User: The target is a nucleotidyltransferase family protein from Lactococcus.

Target sequence: MNREKELLDILTKNSDLMMILDEISELKLSNWYVAAGSVFQSVWNYLDKNDLMTNVHDIDLVYFDDQISFIDSVSNDKQLEKSLSEKFPYRFDVHNEAYMHLWQNSKKIPYENTENAIERWIATVHAIGISGNSDQFTIFAPYGLDDIFTKTIRPIYHKDNNQELYENKVAKWQERFSDLNIIKWTELKVNK

Starting minibinder: MLVVLEGPPEELRDEIARRGPEALRRGDRVIVKTVDRDPRTGKLTERVIEVRKDGAVVLKEFRE

Modelled complex:
Amino acid sequence: MNREKELLDILTKNSDLMMILDEISELKLSNWYVAAGSVFQSVWNYLDKNDLMTNVHDIDLVYFDDQISFIDSVSNDKQLEKSLSEKFPYRFDVHNEAYMHLWQNSKKIPYENTENAIERWIATVHAIGISGNSDQFTIFAPYGLDDIFTKTIRPIYHKDNNQELYENKVAKWQERFSDLNIIKWTELKVNK
Amino acid sequence: MLVVLEGPPEELRDEIARRGPEALRRGDRVIVKTVDRDPRTGKLTERVIEVRKDGAVVLKEFRE
Repeated sequence: MNREKELLDILTKNSDLMMILDEISELKLSNWYVAAGSVFQSVWNYLDKNDLMTNVHDIDLVYFDDQISFIDSVSNDKQLEKSLSEKFPYRFDVHNEAYMHLWQNSKKIPYENTENAIERWIATVHAIGISGNSDQFTIFAPYGLDDIFTKTIRPIYHKDNNQELYENKVAKWQERFSDLNIIKWTELKVNK
Repeated sequence: MLVVLEGPPEELRDEIARRGPEALRRGDRVIVKTVDRDPRTGKLTERVIEVRKDGAVVLKEFRE
């Protein structure tokens, strides 16, 4: 079975997520994805025989636009969060990844695009995004889909992540979900 | 004039959106202080960022 086809079949049945995708697609944001929790938790809810948006409270929307100023970006993100939360019963987290290096530790190199940001998140299940509309959307999954379908929590090894940060995130997920397969942080050399 | 914006992350984003553009239009300097917790040591790190019409620059970084 093709995991990508399986994911598409699940997500198209998630009517709230599909309506959200349609709404966001009309905004014409640059290099955008609906990502992380709302996507992988739909799969977990499906596997658990629950409604697909069970316990999904936050919708992550990420995009990349370095053609607008930092100040306008912050204003636009907050305005969009408000307008989406007026239409849908979720909290929206909207972030322009072009400027995330200004908010976080100065050691981070600026992201080149949204895909570059997604691949540097905490765990492989985070690194999943969809973009398009309910009729046709694409999937970006740089670490594949197997961990999502096996409910496996696995760290992404990069300089922005560490054992304590990963373990803190795992603990929060264990409070909300059962039957997770946790991969322990293992010391590795960091690839350049 | 100097406008300094500081606060918890959610409030800080709201304050920047509400006050930043107008302050820049008046010709004020806009300074944003961010606070982040170092994941390895648990200590607070403060960054001082000057926001401009065409970008932003980190002026200073302090750690506890």

Advisor: All structures and outcomes here are computed predictions, and real binding may differ.

User: What happens with R13L and L24I, both in the binder's first helix?

Advisor: The pair is predicted to destabilize the complex. Binder Arg13 starts out salt-bridged to target Asp77 and Glu81 and hydrogen-bonded to His95 and the Val94 backbone, while binder Leu24 rests on target Ile71. Leucine cannot make those polar bonds, but the mutant has no reliable placement and either mutation could contribute. The starting sequence remains the working design.

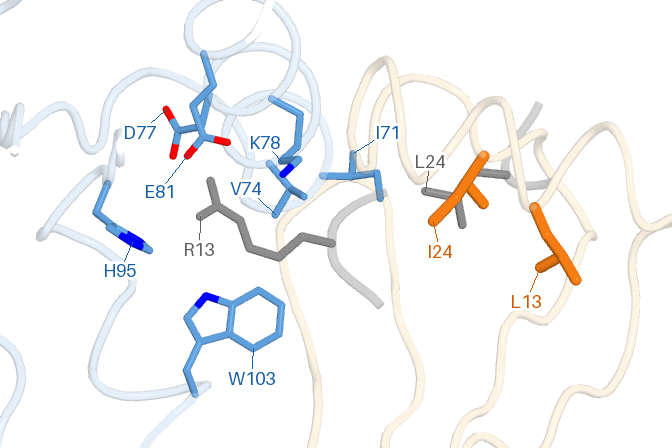
R13L and L24I overlaid on the earlier pose near target Ile71, Asp77 and Glu81, with old side chains gray, new ones orange and target residues blue. Only one of the repeated predictions is pictured each time, with dashes for its possible hydrogen bonds; the text follows the consensus of the predictions, so the two can differ.

User: And E10R in that helix, with R47K in the third strand?

Advisor: Predicted affinity is lower. Binder Glu10 only grazes target Lys78 and Arg91, whereas binder Arg47 hydrogen-bonds to the backbone of target His101 and Gln104. An arginine at position 10 might repel its positive neighbors, but with no dependable pose, this mutant alone cannot separate the effects.

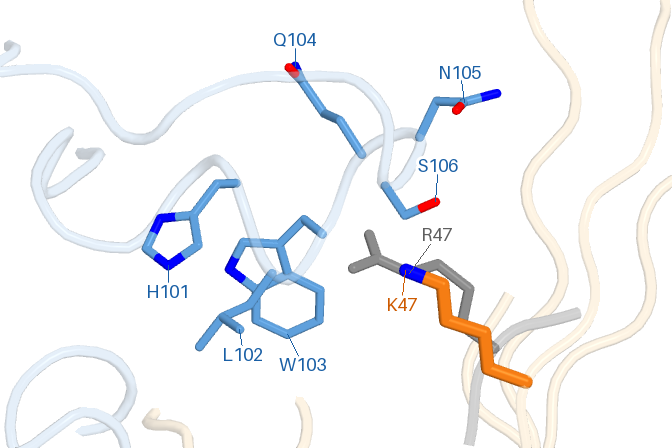
R47K overlaid on the earlier pose beside target His101, Gln104 and Ser106.

User: How does E10Q with L12M fare?

Advisor: It underperforms in silico, and its position on the target is uncertain. Glutamine removes the charge at binder position 10, and flexible methionine replaces a leucine that lies against target Trp103. Either could matter.

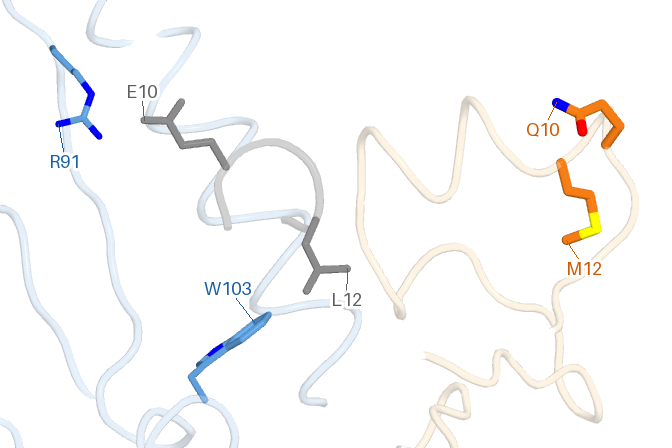
E10Q and L12M overlaid on the earlier pose near target Arg91 and Trp103.

User: What about R13M alone?

Advisor: The calculation disfavors it and finds no convincing pose. Methionine could mimic the way arginine's long chain lies against target His95 and Trp103, but it lacks the charged tip, suggesting that packing alone is insufficient.

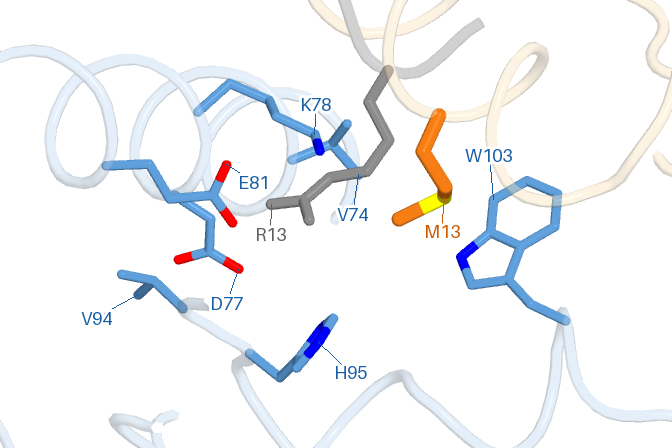
R13M among target Asp77, Glu81, His95 and Trp103.

User: And a polar side chain there, R13Q?

Advisor: This is computed to be unfavorable, with no well-defined binding mode. Glutamine can donate hydrogen bonds, but it is shorter and neutral. Target Asp77 and Glu81 probably call for arginine's reach and charge.

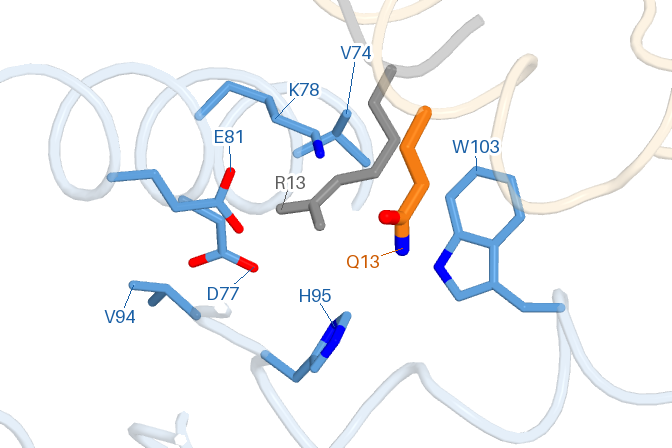
R13Q near target Asp77, Glu81, Val94 and His95.

User: What does L24G do?

Advisor: It is predicted to destabilize the complex, leaving the placement unresolved. Glycine removes the side chain that covers target Ile71 and may also loosen the binder's helix.

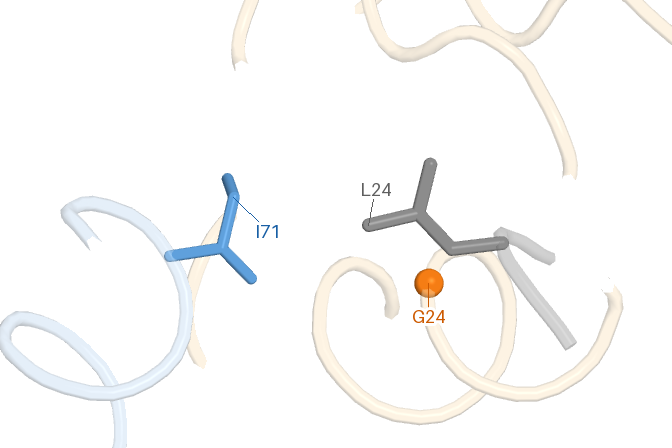
L24G beside target Ile71.

User: What about P21F in the helix and A56I in the fourth strand?

Advisor: The mutant underperforms in silico. Binder Pro21 sits against target Ile71, and binder Ala56 against target Phe70. Larger replacements may crowd this hydrophobic patch, though no trustworthy pose shows whether either does.

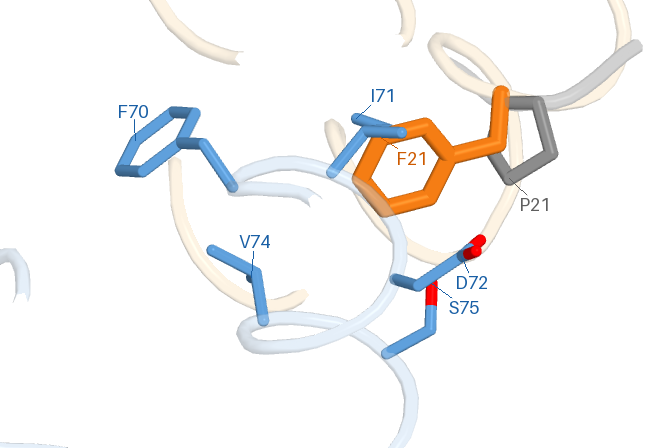
P21F overlaid on the earlier pose near target Phe70, Ile71 and Val74.

User: And V51M, in the third strand?

Advisor: Predicted affinity drops, and the binder has no clear position. Its Val51 nestles against target Phe70 and Ile71. A compact, branched side chain probably suits both the strand and that patch better than a long, flexible one.

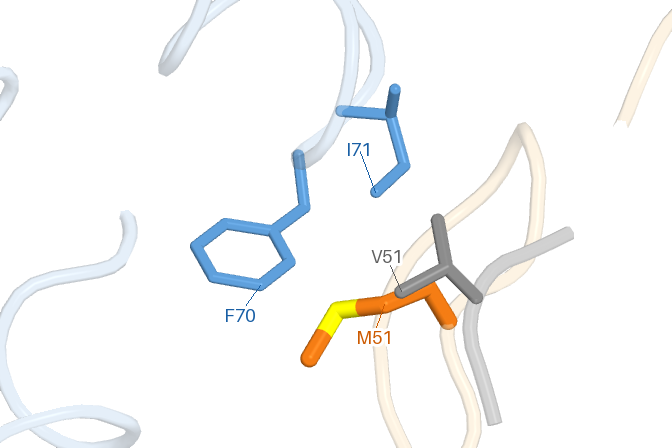
V51M beside target Phe70 and Ile71.

User: What is the effect of L12Q?

Advisor: It is disfavored by the calculation, with no credible pose. A polar amide is probably a poorer partner than leucine for the broad ring of target Trp103.

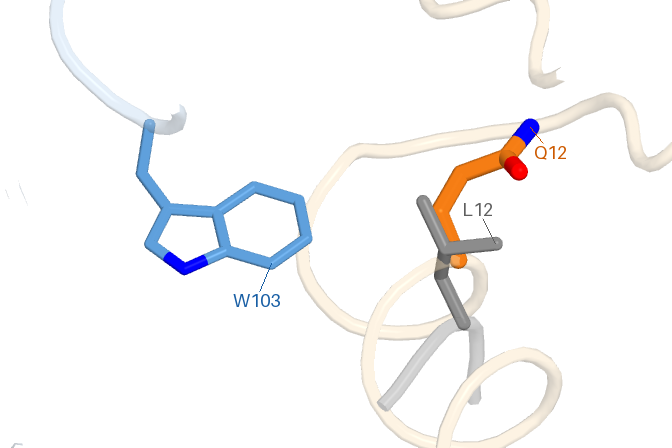
L12Q next to target Trp103.

User: How about L24F?

Advisor: The mutation is computed to be unfavorable, and the docking is uncertain. Phenylalanine is hydrophobic, but bulkier and flatter than leucine. Taken with the glycine result, this suggests that size and shape matter opposite target Ile71.

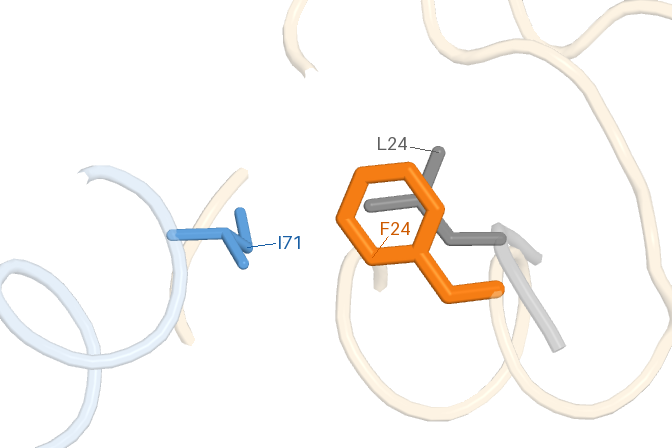
L24F next to target Ile71.

User: What does R47K do by itself?

Advisor: It is predicted to stabilize the complex and enters the working design. Lysine keeps the hydrogen bond to the target's Gln104 backbone, gives up the His101 bond and Ser106 contact, and lies against Leu102 and Asn105. Its slimmer tip may fit this spot better. Binder Ile49 and Val57 now touch target Phe70 in place of Ala56, and Val57 also meets target Leu102. The result points to E10R as the liability in the earlier pair.

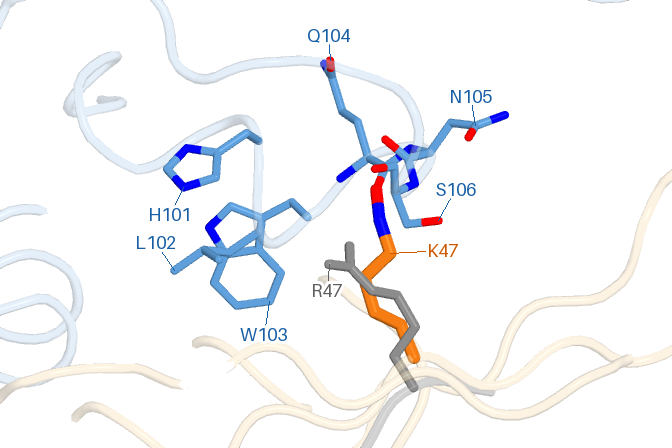
R47K beside target His101, Leu102, Gln104 and Asn105.

User: What about E10Y with L12Y?

Advisor: Predicted affinity is lower than for the working design. Binder Tyr10 gains a contact with target His95, but Tyr12 loses leucine's steady hold on target Trp103, which binder Pro9 now touches. Binder Ile16 also leaves target Ile71, and Lys47 leaves target Asn105. The losses may outweigh the gains, though neither tyrosine is tested alone.

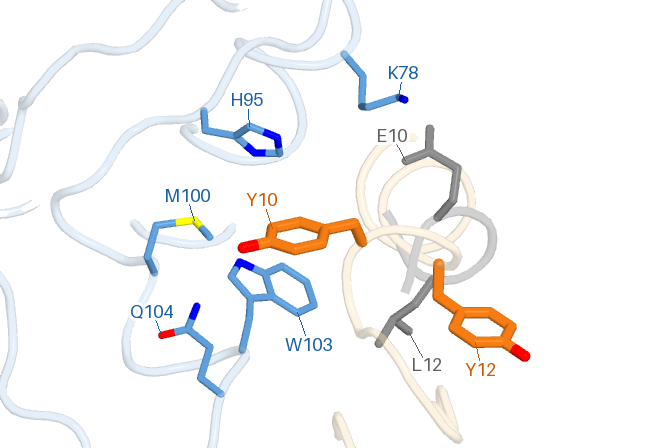
E10Y and L12Y near target His95 and Trp103.

User: And P9K in the first helix, with I49L in the third strand?

Advisor: This mutant outperforms the working design in silico, so both mutations carry forward. Binder Lys9 rests on target Trp103, which proline only brushed. Binder Leu49 keeps target Leu102 but loses Phe70, and binder Asp36 meets target Gln104. Better coverage of the tryptophan might help, but the credit cannot be divided.

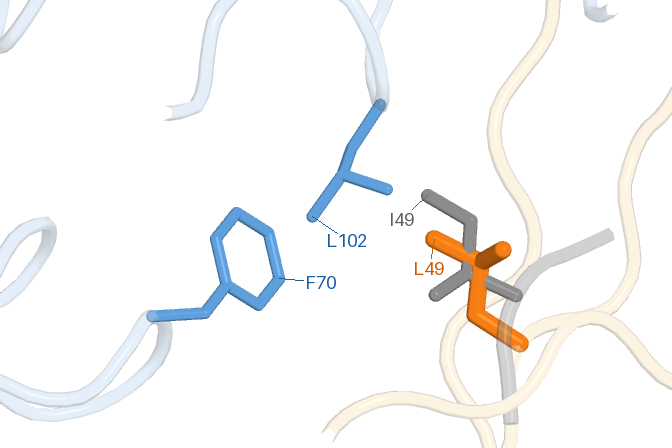
I49L near target Phe70 and Leu102.

User: What happens with T34I, in the second strand?

Advisor: The calculation favors it, and it is kept. Threonine hydrogen-bonds to the target's Leu102 backbone and touches Trp103. Isoleucine keeps only the Trp103 contact, plausibly giving the ring a better nonpolar partner, while binder Lys47 takes over the backbone bond. Binder Asp36 leaves target Gln104, and binder Arg40 and Asp38 approach target Glu164, bringing two acids close together.

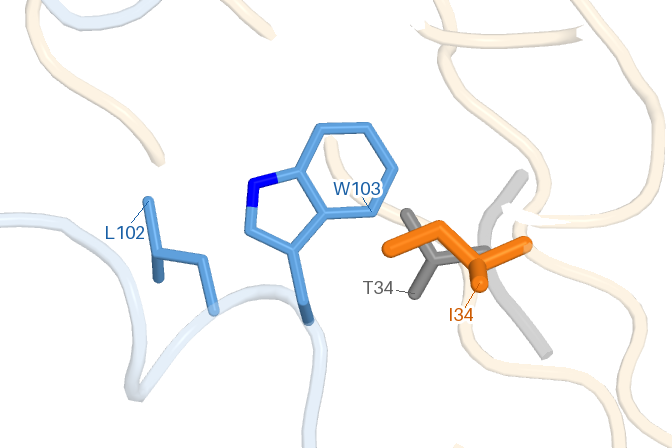
T34I beside target Leu102 and Trp103.

User: How does R13V fare in this background?

Advisor: It is computed to be unfavorable. Valine still touches target Lys78 and Trp103, but loses the Glu81 salt bridge, the Val94 backbone bond and the packing on Val74 and His95. Arginine's polar bonds seem worth its proximity to positive Lys78.

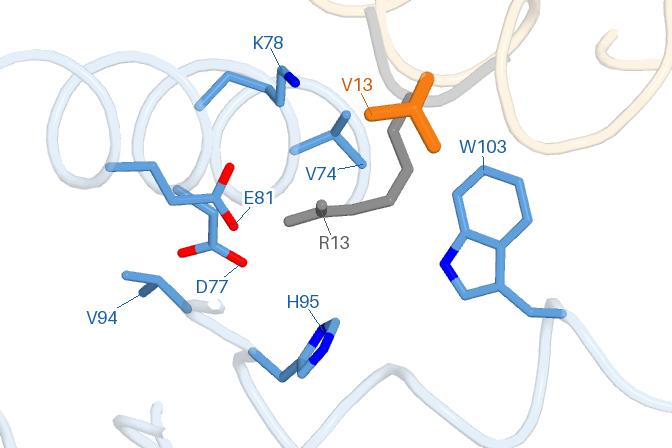
R13V among target Lys78, Glu81, Val94, His95 and Trp103.

User: What about K9P together with D38N in the second strand?

Advisor: Predicted affinity is higher, and both join the working design. The restored binder Pro9 touches target Trp103, as lysine did. Binder Asn38 hydrogen-bonds to target Glu164, where aspartate faced a like charge, and binder Ala17 gains target Val74. Relieving that repulsion is a plausible explanation, although D38N is not isolated.

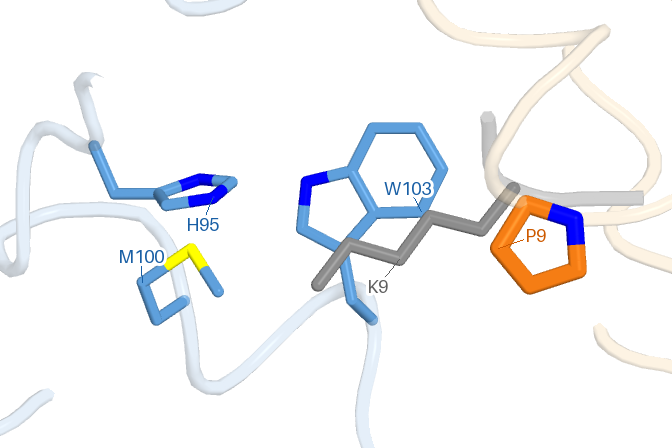
K9P near target His95, Met100 and Trp103.

User: And G55H with L59V, both in the fourth strand?

Advisor: They are predicted to destabilize the complex severely. Binder Gly55 only skims target Ser69 and Phe70, and neither new residue makes a lasting contact. Binder Val57 loses target Phe70 and Leu102, and binder Phe62 loses target Asn105. In exchange, binder Leu49 and Val51 reach Phe70, and binder Arg13 pairs with target Asp77. The strand may have shifted, but these contacts hardly explain so large a drop.

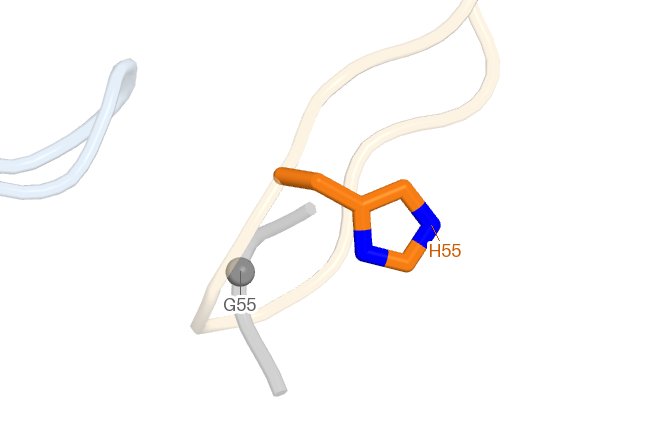
G55H with the old binder overlaid on the new pose, and no target residue near enough to draw.

User: What about G55H with R29V, in the second strand?

Advisor: The calculation strongly disfavors this mutant. Neither position holds a steady target contact, before or after. Binder Leu49, Val51 and Ala56 meet target Phe70 as Val57 leaves it, while binder Pro9 loses target Trp103 and Ala17 loses target Val74. Both large drops share G55H, so glycine may permit a backbone shape that histidine resists, though that mutation is never tested alone.

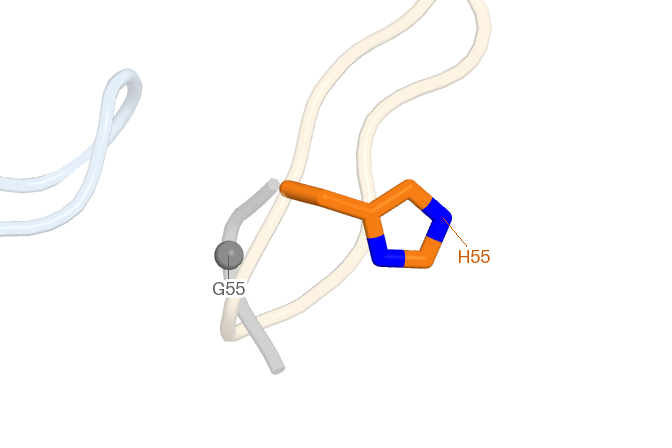
G55H in the R29V mutant, with the old binder overlaid on the new pose and no target residue close enough to show.

User: Which design is best overall?

Advisor: The working design carrying T34I, D38N, R47K and I49L, with position 9 back to proline. Its predicted affinity is far higher than the starting design's, and its interface is modelled with confidence.

Final sequence: MLVVLEGPPEELRDEIARRGPEALRRGDRVIVKIVDRNPRTGKLTEKVLEVRKDGAVVLKEFRE

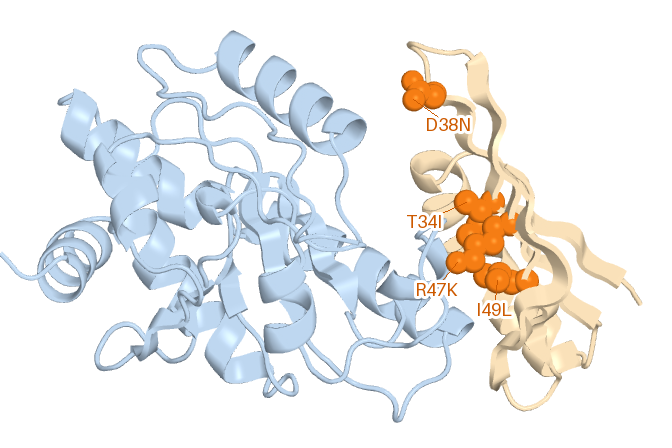
The whole final complex, with the target pale blue, the binder pale orange and side chains that differ from the start as orange spheres.

User: What does this target want from a binder?

Advisor: The predictions favor nonpolar coverage of two areas. Target Trp103 is covered by binder Pro9, Leu12, Ile16 and Ile34. The surface formed by target Phe70, Ile71, Val74 and Leu102 takes small to medium side chains, from binder Ile16, Ala17, Pro21, Leu24, Val51 and Val57.

Around these, they favor well-placed polar groups. Binder Arg13 reaches target Glu81 and the Val94 backbone, and no replacement tried matches it. Binder Asp14 pairs with target Lys78, and binder Lys47 bonds to the backbone of target His101, Leu102 and Gln104. A neutral amide at binder position 38 appears to suit target Glu164 better than an acid.

The calculations argue against removing Arg13's charge, making position 12 polar, shrinking or enlarging Leu24, and lengthening Val51. With less certainty, they also warn against arginine at position 10 and histidine in place of Gly55.